Mutating a minibinder against an archaeal metal-dependent transcriptional regulator

The target is a metal-dependent transcriptional regulator from Archaea, possibly just one domain of it.

Target sequence: MLSMDLINLGLTEREMDTLLATKKLYGEGWPARVSTISKELNVRPPTVEEYIDSLISKGYIEKNAGVVRLTDMGLEVVRTIERNHRVIETFLYRMGMDKDLACKNAKIMQYHSTEEFINNLCNLLGHPSYCPHGREIPHDSECCSRPQTLEIVLKR

Starting binder: DFDYREFFKELFEELGFDDPDQQEKLYDFLEQFLEALESGDRDELKDFFLDFIEFFIDFDDEDERRKLLNFLLVLLRIMKDYRDSQ

Modelled complex:
């Protein structure tokens, strides 16, 4: 049950965007194909094929009869990105950003955050269940099952 | 009051920030953060986080980004301790 540091996975932001688009398409009831992912990302199909081929080689995506789906590892990456986004977004909102600004800035940080940072932020926030947009924040069973304090980086 | 520059210089080195020019920039962020925190002005605190995020994303080096996140965790602890003392 190792939590995931996205920065250690060797994935580009565009590859992670491809995973997110694939998850979104399935959630909307659409088959995820090069063409539908291309439209979702606003990226030309040959470039999407390069992202998909790379993600297949890394074990995050499978392709069968033209249909693209996330492996369990790919689903775990998406869950981590969603958790990172919603924890950061909630923090920025509470610091005074409106929802749109908090979301924009959370997108900047979501791919570059460590597990340690996100879990400490979650602890500081009191393990919120929902982000400002009312979406569930994916659970981390170790972080969210314990009362923890933010203590690691500063001696008192 | 307390000599923040000397204390934080040791902290910056512990976090892996060895470049004096970089240390000076981080100290500027620390001063901005502490002023915002003491003022209680939510717009100043918001502006601090916007400035920090802009600085954070300019790096291409994930090791540097990791160190910047560790610096931010120190600031979050200071903020929590300050608010708990109010």
């Amino acid at each position: 049950m190792l939590s995931m540091d996205l920065i250690n996975l060797g994935l580009t932001e565009r590859e992670m965007d491809t995973l997110l688009a694939t998850k979104k398409l399935y959630g909307e009831g659409w088959p995820a194909r090069v063409s539908t992912i291309s439209k979702e990302l606003n990226v030309r199909p040959p470039t999407v094929e390069e992202y998909i081929d790379s993600l297949i080689s890394k074990g995050y995506i499978e392709k069968n009869a033209g249909v693209v789906r996330l492996t369990d590892m790919g689903l775990e990456v998406v869950r981590t990105i969603e958790r990172n986004h919603r924890v950061i977004e909630t923090f920025l909102y509470r610091m005074g950003m409106d929802k749109d600004l908090a979301c924009k800035n959370a997108k900047i940080m979501q791919y570059h955050s460590t597990e340690e940072f996100i879990n400490n932020l979650c602890n500081l926030l009191g393990h919120p269940s929902y982000c400002p947009h009312g979406r569930e924040i994916p659970h981390d069973s170790e972080c969210c099952s314990r009362p923890q304090t933010l203590e690691i980086v500063l001696k008192r | 009051d307390f000599d923040y520059r000397e204390f934080f210089k040791e902290l910056f080195e512990e976090l892996g920030f060895d470049d004096p020019d970089q240390q000076e920039k981080l100290y500027d962020f620390l001063e901005q953060f502490l002023e915002a925190l003491e003022s209680g002005d939510r717009d100043e605190l918001k502006d601090f986080f916007l400035d920090f995020i802009e600085f954070f994303i300019d790096f291409d080096d994930e090791d540097e980004r990791r160190k910047l996140l560790n610096f931010l965790l120190v600031l979050l602890r200071i903020m929590k301790d300050y608010r708990d003392s109010q």

Every structure and outcome here is a computed prediction, not a laboratory measurement.

1. On the binder, R66 forms a salt bridge with target D5 and touches T114, R77 hydrogen-bonds to the backbone of target L150, and L11 has no steady contact. Would the binder mutations L11I, R66K and R77E likely compromise the hold? Yes, the predicted hold weakens, so the starting design remains the running best. K66 keeps target T114, E77 meets target I152, and I11 grazes target L154. Losing both polar links may explain the decline.

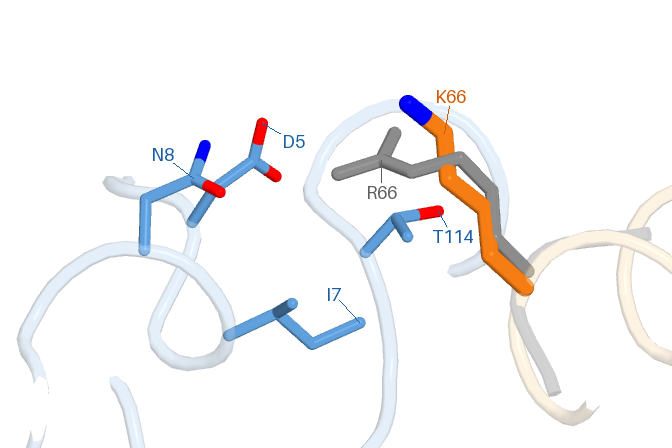
R66K near target D5, I7 and T114, with the old side chain gray, the new orange and target residues blue. Here and below, any dashes link polar atoms that lie close in one sampled model; only those that persist from model to model count as bonds in the text.

2. Binder L69 rests against target S113 and F117, while E14 has no steady partner. Would E14R and L69N strengthen the grip? No, the predicted grip is far weaker, with no reliable placement of the binder. Polar asparagine probably cannot replace leucine against an aromatic ring.

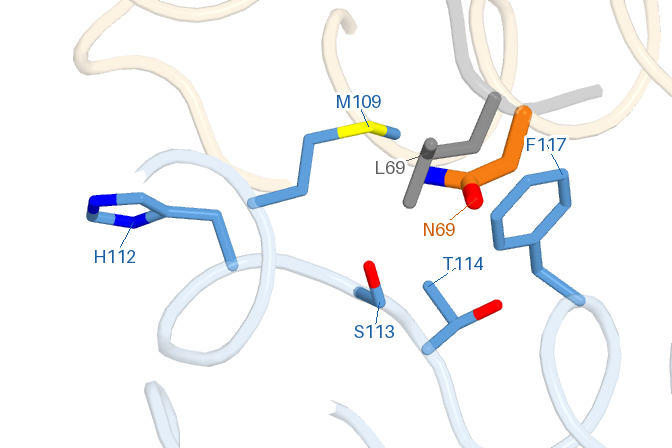
L69N beside target S113 and F117.

3. Binder I53 nestles among target L92, N105, I108 and M109; M79 touches target M95, and F7 has no lasting contact. Is the F7H, I53R, M79I variant stronger or weaker than the running best? Far weaker, the prediction says, and its position is uncertain. The likeliest cause is a long, charged arginine entering a mostly hydrophobic pocket.

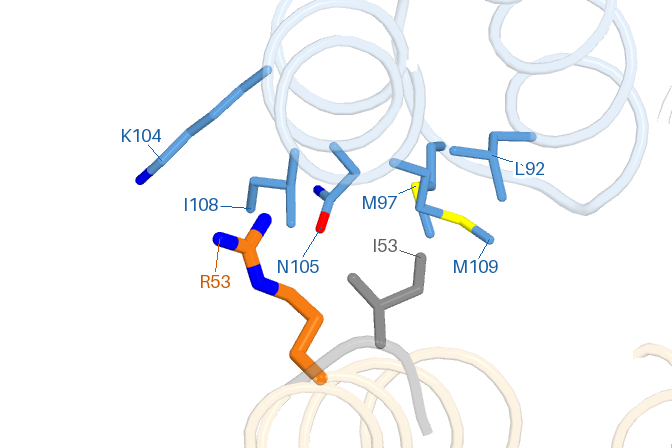
I53R laid onto the earlier design's pose, among target L92, N105, I108 and M109.

4. Binder V74 brushes target L154, and L76 lies against target F91 and L124. Do V74F and L76W reduce the hold? Yes, the modelled hold drops sharply, leaving no trustworthy arrangement. Both replacements are hydrophobic, so their bulk may be the trouble.

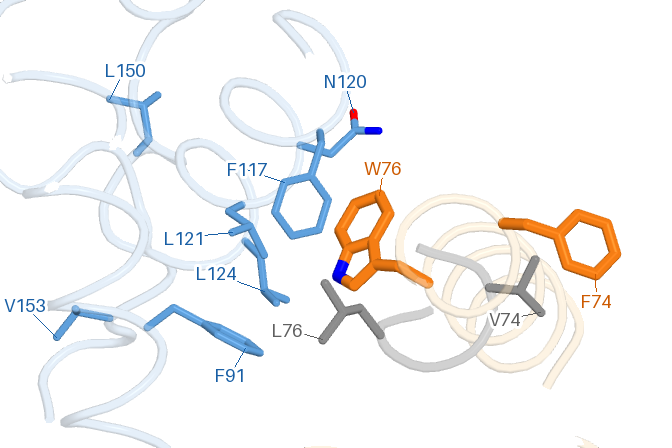
L76W and V74F near target F91, F117 and L124.

5. Binder I57 touches target I108, R65 hydrogen-bonds to target H112, and L69 covers target S113 and F117. Would I57S, R65N and L69R likely loosen the hold? Yes, greatly, according to a prediction that cannot place the binder reliably. A charge against target F117 is one suspect, though all three mutations alter interface residues.

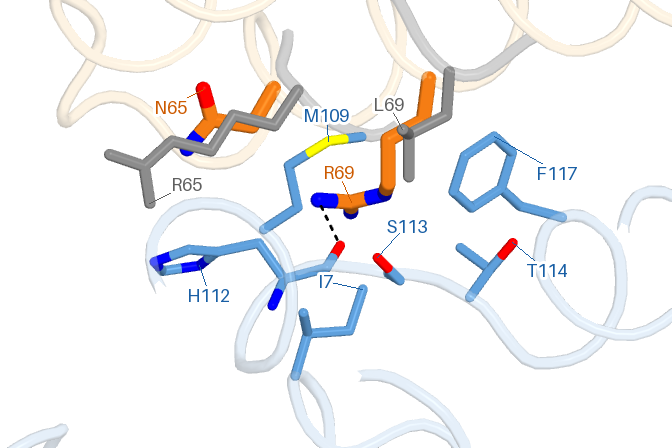
L69R and R65N near target H112, S113 and F117.

6. Binder L45 only grazes target M95, R77 bonds to the backbone of target L150, and D63 has no steady partner. Would L45F, D63E and R77Q strengthen the grip? Yes, predicted binding strengthens, and this variant becomes the running best. F45 now settles against target M95, and binder F49 gains contact with target L92; E63 and Q77 make no steady contact. Fuller hydrophobic packing plausibly outweighs the lost hydrogen bond, though no mutation is tested alone.

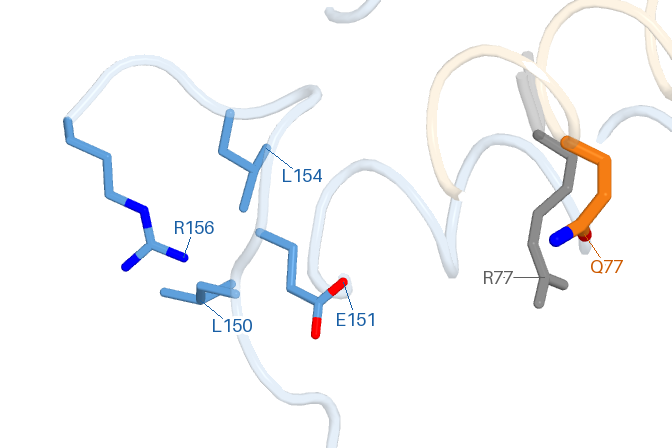
R77Q near target L150, E151 and L154.

7. In this new background, binder L69 still meets target S113 and F117, and E14 still lacks a partner. Do E14R and L69N now make a stronger binder or a weaker one? A much weaker one is predicted, without a dependable pose. The gains elsewhere apparently cannot make up for losing this leucine.

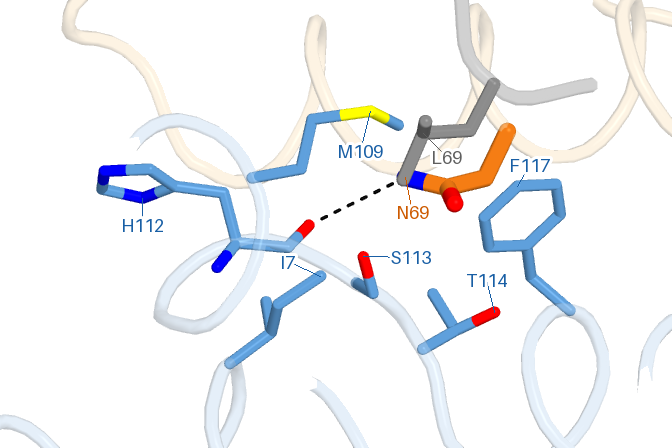
L69N among target H112, S113 and F117.

8. Binder F56 leans on target M109 and H112, N70 skims target E116, and K80 touches target L124. Do F56H, N70R and K80V reduce the hold? Yes, the computed hold is greatly reduced, and the new contacts are uncertain. Histidine offers a more polar surface than phenylalanine, and valine lacks lysine's reach; either could matter.

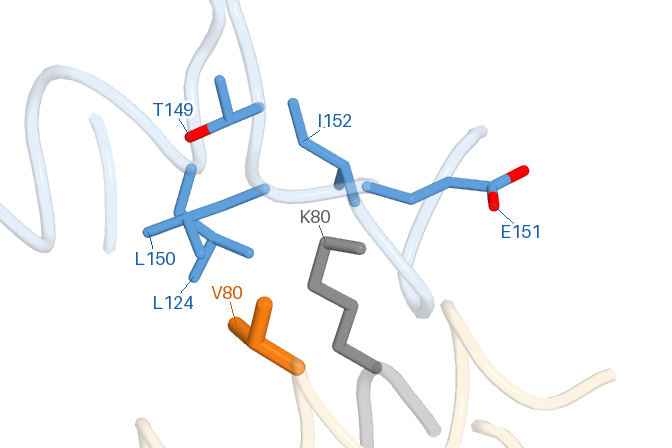
K80V near target L124 and L150.

9. Binder R42 hydrogen-bonds to the target backbone at Y93 and R94, I53 fills the pocket by target L92 and M109, and D84 has no steady contact. Would R42N, I53Y and D84K likely compromise the hold? Yes, a severe loss is predicted, with no convincing placement. Tyrosine may overfill the pocket, while asparagine may fall short of the backbone.

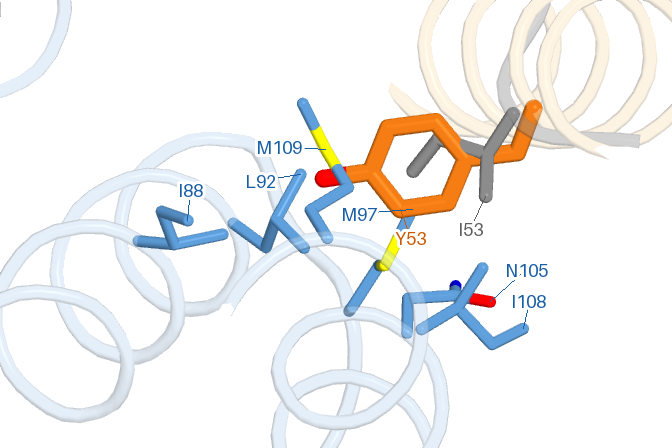
I53Y among target L92, N105, I108 and M109.

10. Binder F45 contacts target M95, R65 bonds to target H112, and L76 meets target F91 and L124. Would F45G, R65L and L76M tighten the grip? No, the modelled grip weakens drastically and the pose is unresolved. Glycine removes the ring, and leucine's side chain cannot hydrogen-bond, so several supports probably go at once.

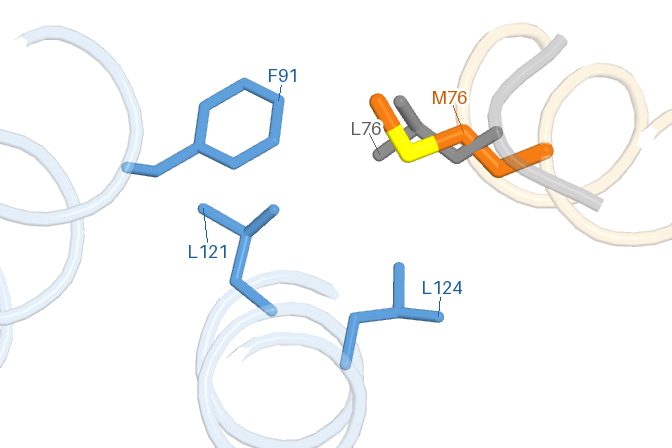
L76M laid onto the earlier design's pose, beside target F91, L121 and L124.

11. Binder F49 sits against target F91, L92 and M95, and L73 against target E116, F117 and N120; D84 has no stable partner. Is the F49Y, L73M, D84V variant stronger or weaker than the running best? It is predicted to be far weaker, with no clear docking position. Burying tyrosine's hydroxyl among nonpolar side chains could be costly.

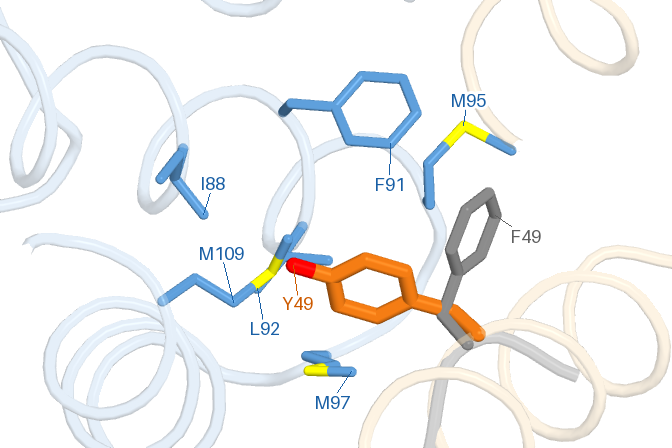
F49Y laid onto the earlier design's pose, beside target F91, L92 and M95.

12. Binder R65 bonds to target H112, while L72 and L73 share target F117, with L73 also reaching target E116 and N120. Do R65Y, L72Q and L73Y reduce the hold? Yes, the predicted hold falls steeply, and no reliable complex emerges. Added polarity and bulk probably disturb the leucines' fit around target F117.

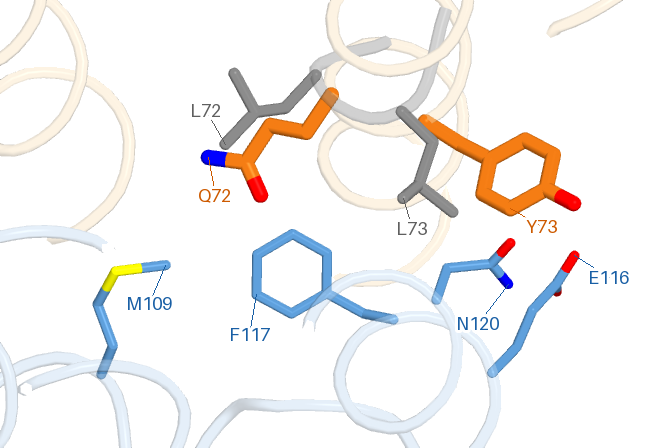
L73Y and L72Q laid onto the earlier design's pose, near target E116, F117 and N120.

13. Binder I57 rests on target I108, whereas D84 makes no steady contact. Would I57W and D84H likely compromise the hold? Yes, the computed hold is far poorer. W57 still touches target I108 and H84 remains unengaged, but the binder shifts, perhaps to accommodate tryptophan. Keeping a contact does not guarantee keeping the fit.

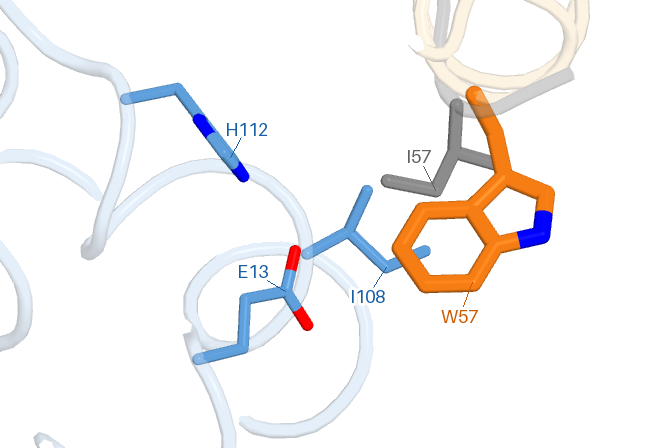
I57W near target E13, I108 and H112.

14. Binder F49 covers target F91, L92 and M95, R65 bonds to target H112, and L69 meets target S113 and F117. Would F49R, R65W and L69M strengthen the grip? No, a far weaker grip is expected, with the placement in doubt. Arginine in the hydrophobic patch is a likely cause, so the milder L69M cannot be judged separately.

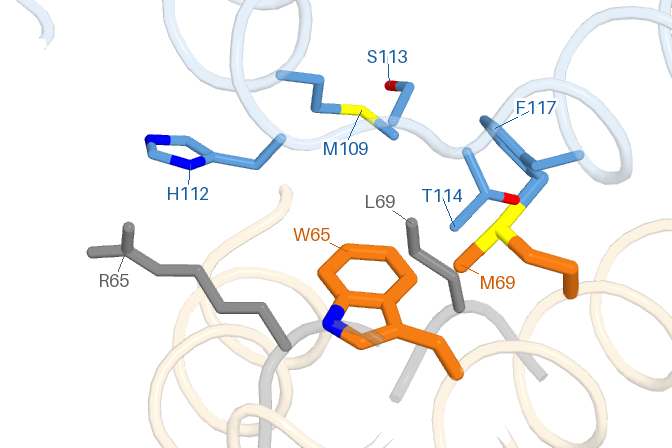
L69M and R65W beside target H112, S113 and F117.

15. Binder F45 touches target M95, L72 touches target F117, and L76 touches target F91 and L124. Do F45Y, L72M and L76M give a stronger binder or a weaker one? A much weaker one in the prediction, lacking a credible pose. Each mutation is conservative, which suggests that shape matters here as well as hydrophobicity.

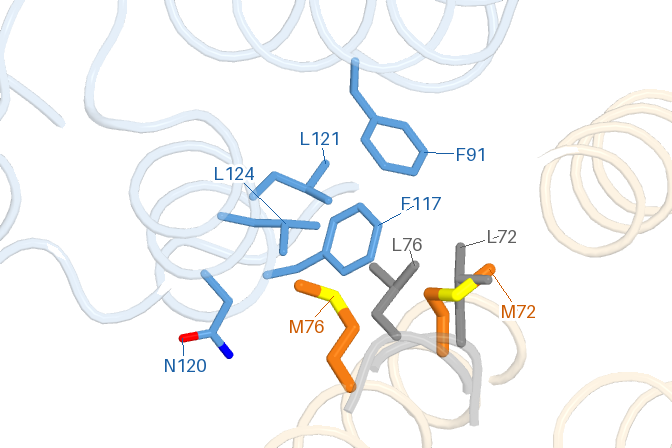
L76M and L72M near target F91, F117 and L124.

16. Binder I57 lies against target I108, and E14 has no steady partner. Do E14R and I57D reduce the hold? No, the predicted hold becomes firmer, making this the running best. D57 still touches target I108 and R14 finds no steady partner, so the contacts do not explain the gain. That E14R is tolerated here points to L69N as the problem in variants 2 and 7.

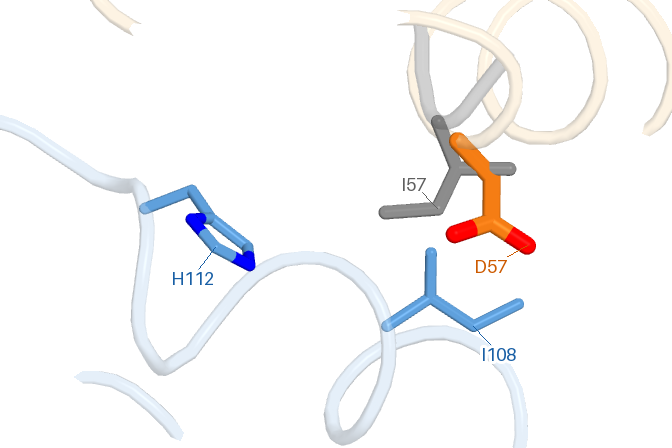
I57D beside target I108 and H112.

17. Binder L73 presses against target E116, F117 and N120, and K80 against target L124. Would L73A and K80R likely compromise the hold? Yes, the modelled hold weakens, and the running best stands. R80 keeps target L124, but A73 loses the leucine's partners and only brushes target L150. Alanine is probably too small to fill the space.

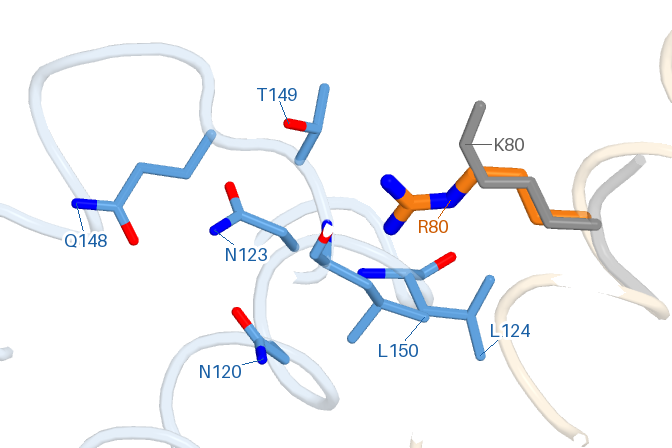
K80R near target N120, N123 and L124.

The best design overall is variant 16, which carries E14R, L45F, I57D, D63E and R77Q. It is predicted to bind far better than the start, with a confidently modelled interface.

Final binder: DFDYREFFKELFERLGFDDPDQQEKLYDFLEQFLEALESGDRDEFKDFFLDFIEFFDDFDDEEERRKLLNFLLVLLQIMKDYRDSQ

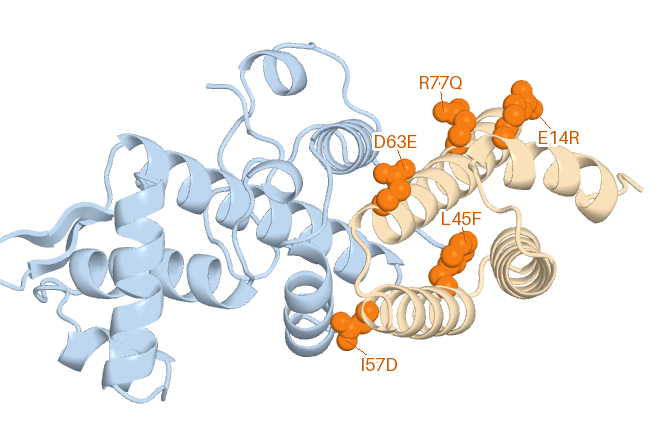
The final complex, with the target pale blue, the binder pale orange and the mutated side chains as orange spheres.

The predictions favor a closely fitted hydrophobic face on the binder's third and fourth helices. On the third, F45 and F49 cover the target patch of F91, L92 and M95, I53 fills the neighboring pocket, and F56 meets target M109 and H112. On the fourth, leucines at 69, 72 and 73 surround target F117, while L76 reaches target F91 and L124.

Around this core, they favor polar side chains: binder R42 hydrogen-bonds to the backbone of target Y93, and binder E62 and R65 to target H112. Position 57 accepts aspartate, and position 77 need not keep its hydrogen bond.

Because the mutations come in groups, blame for any single one remains an inference. Still, the predictions argue against charged or polar groups at binder positions 49, 53, 69 and 72, large rings at 53, 57, 73 and 76, shortening L73, and making several seemingly mild core substitutions together.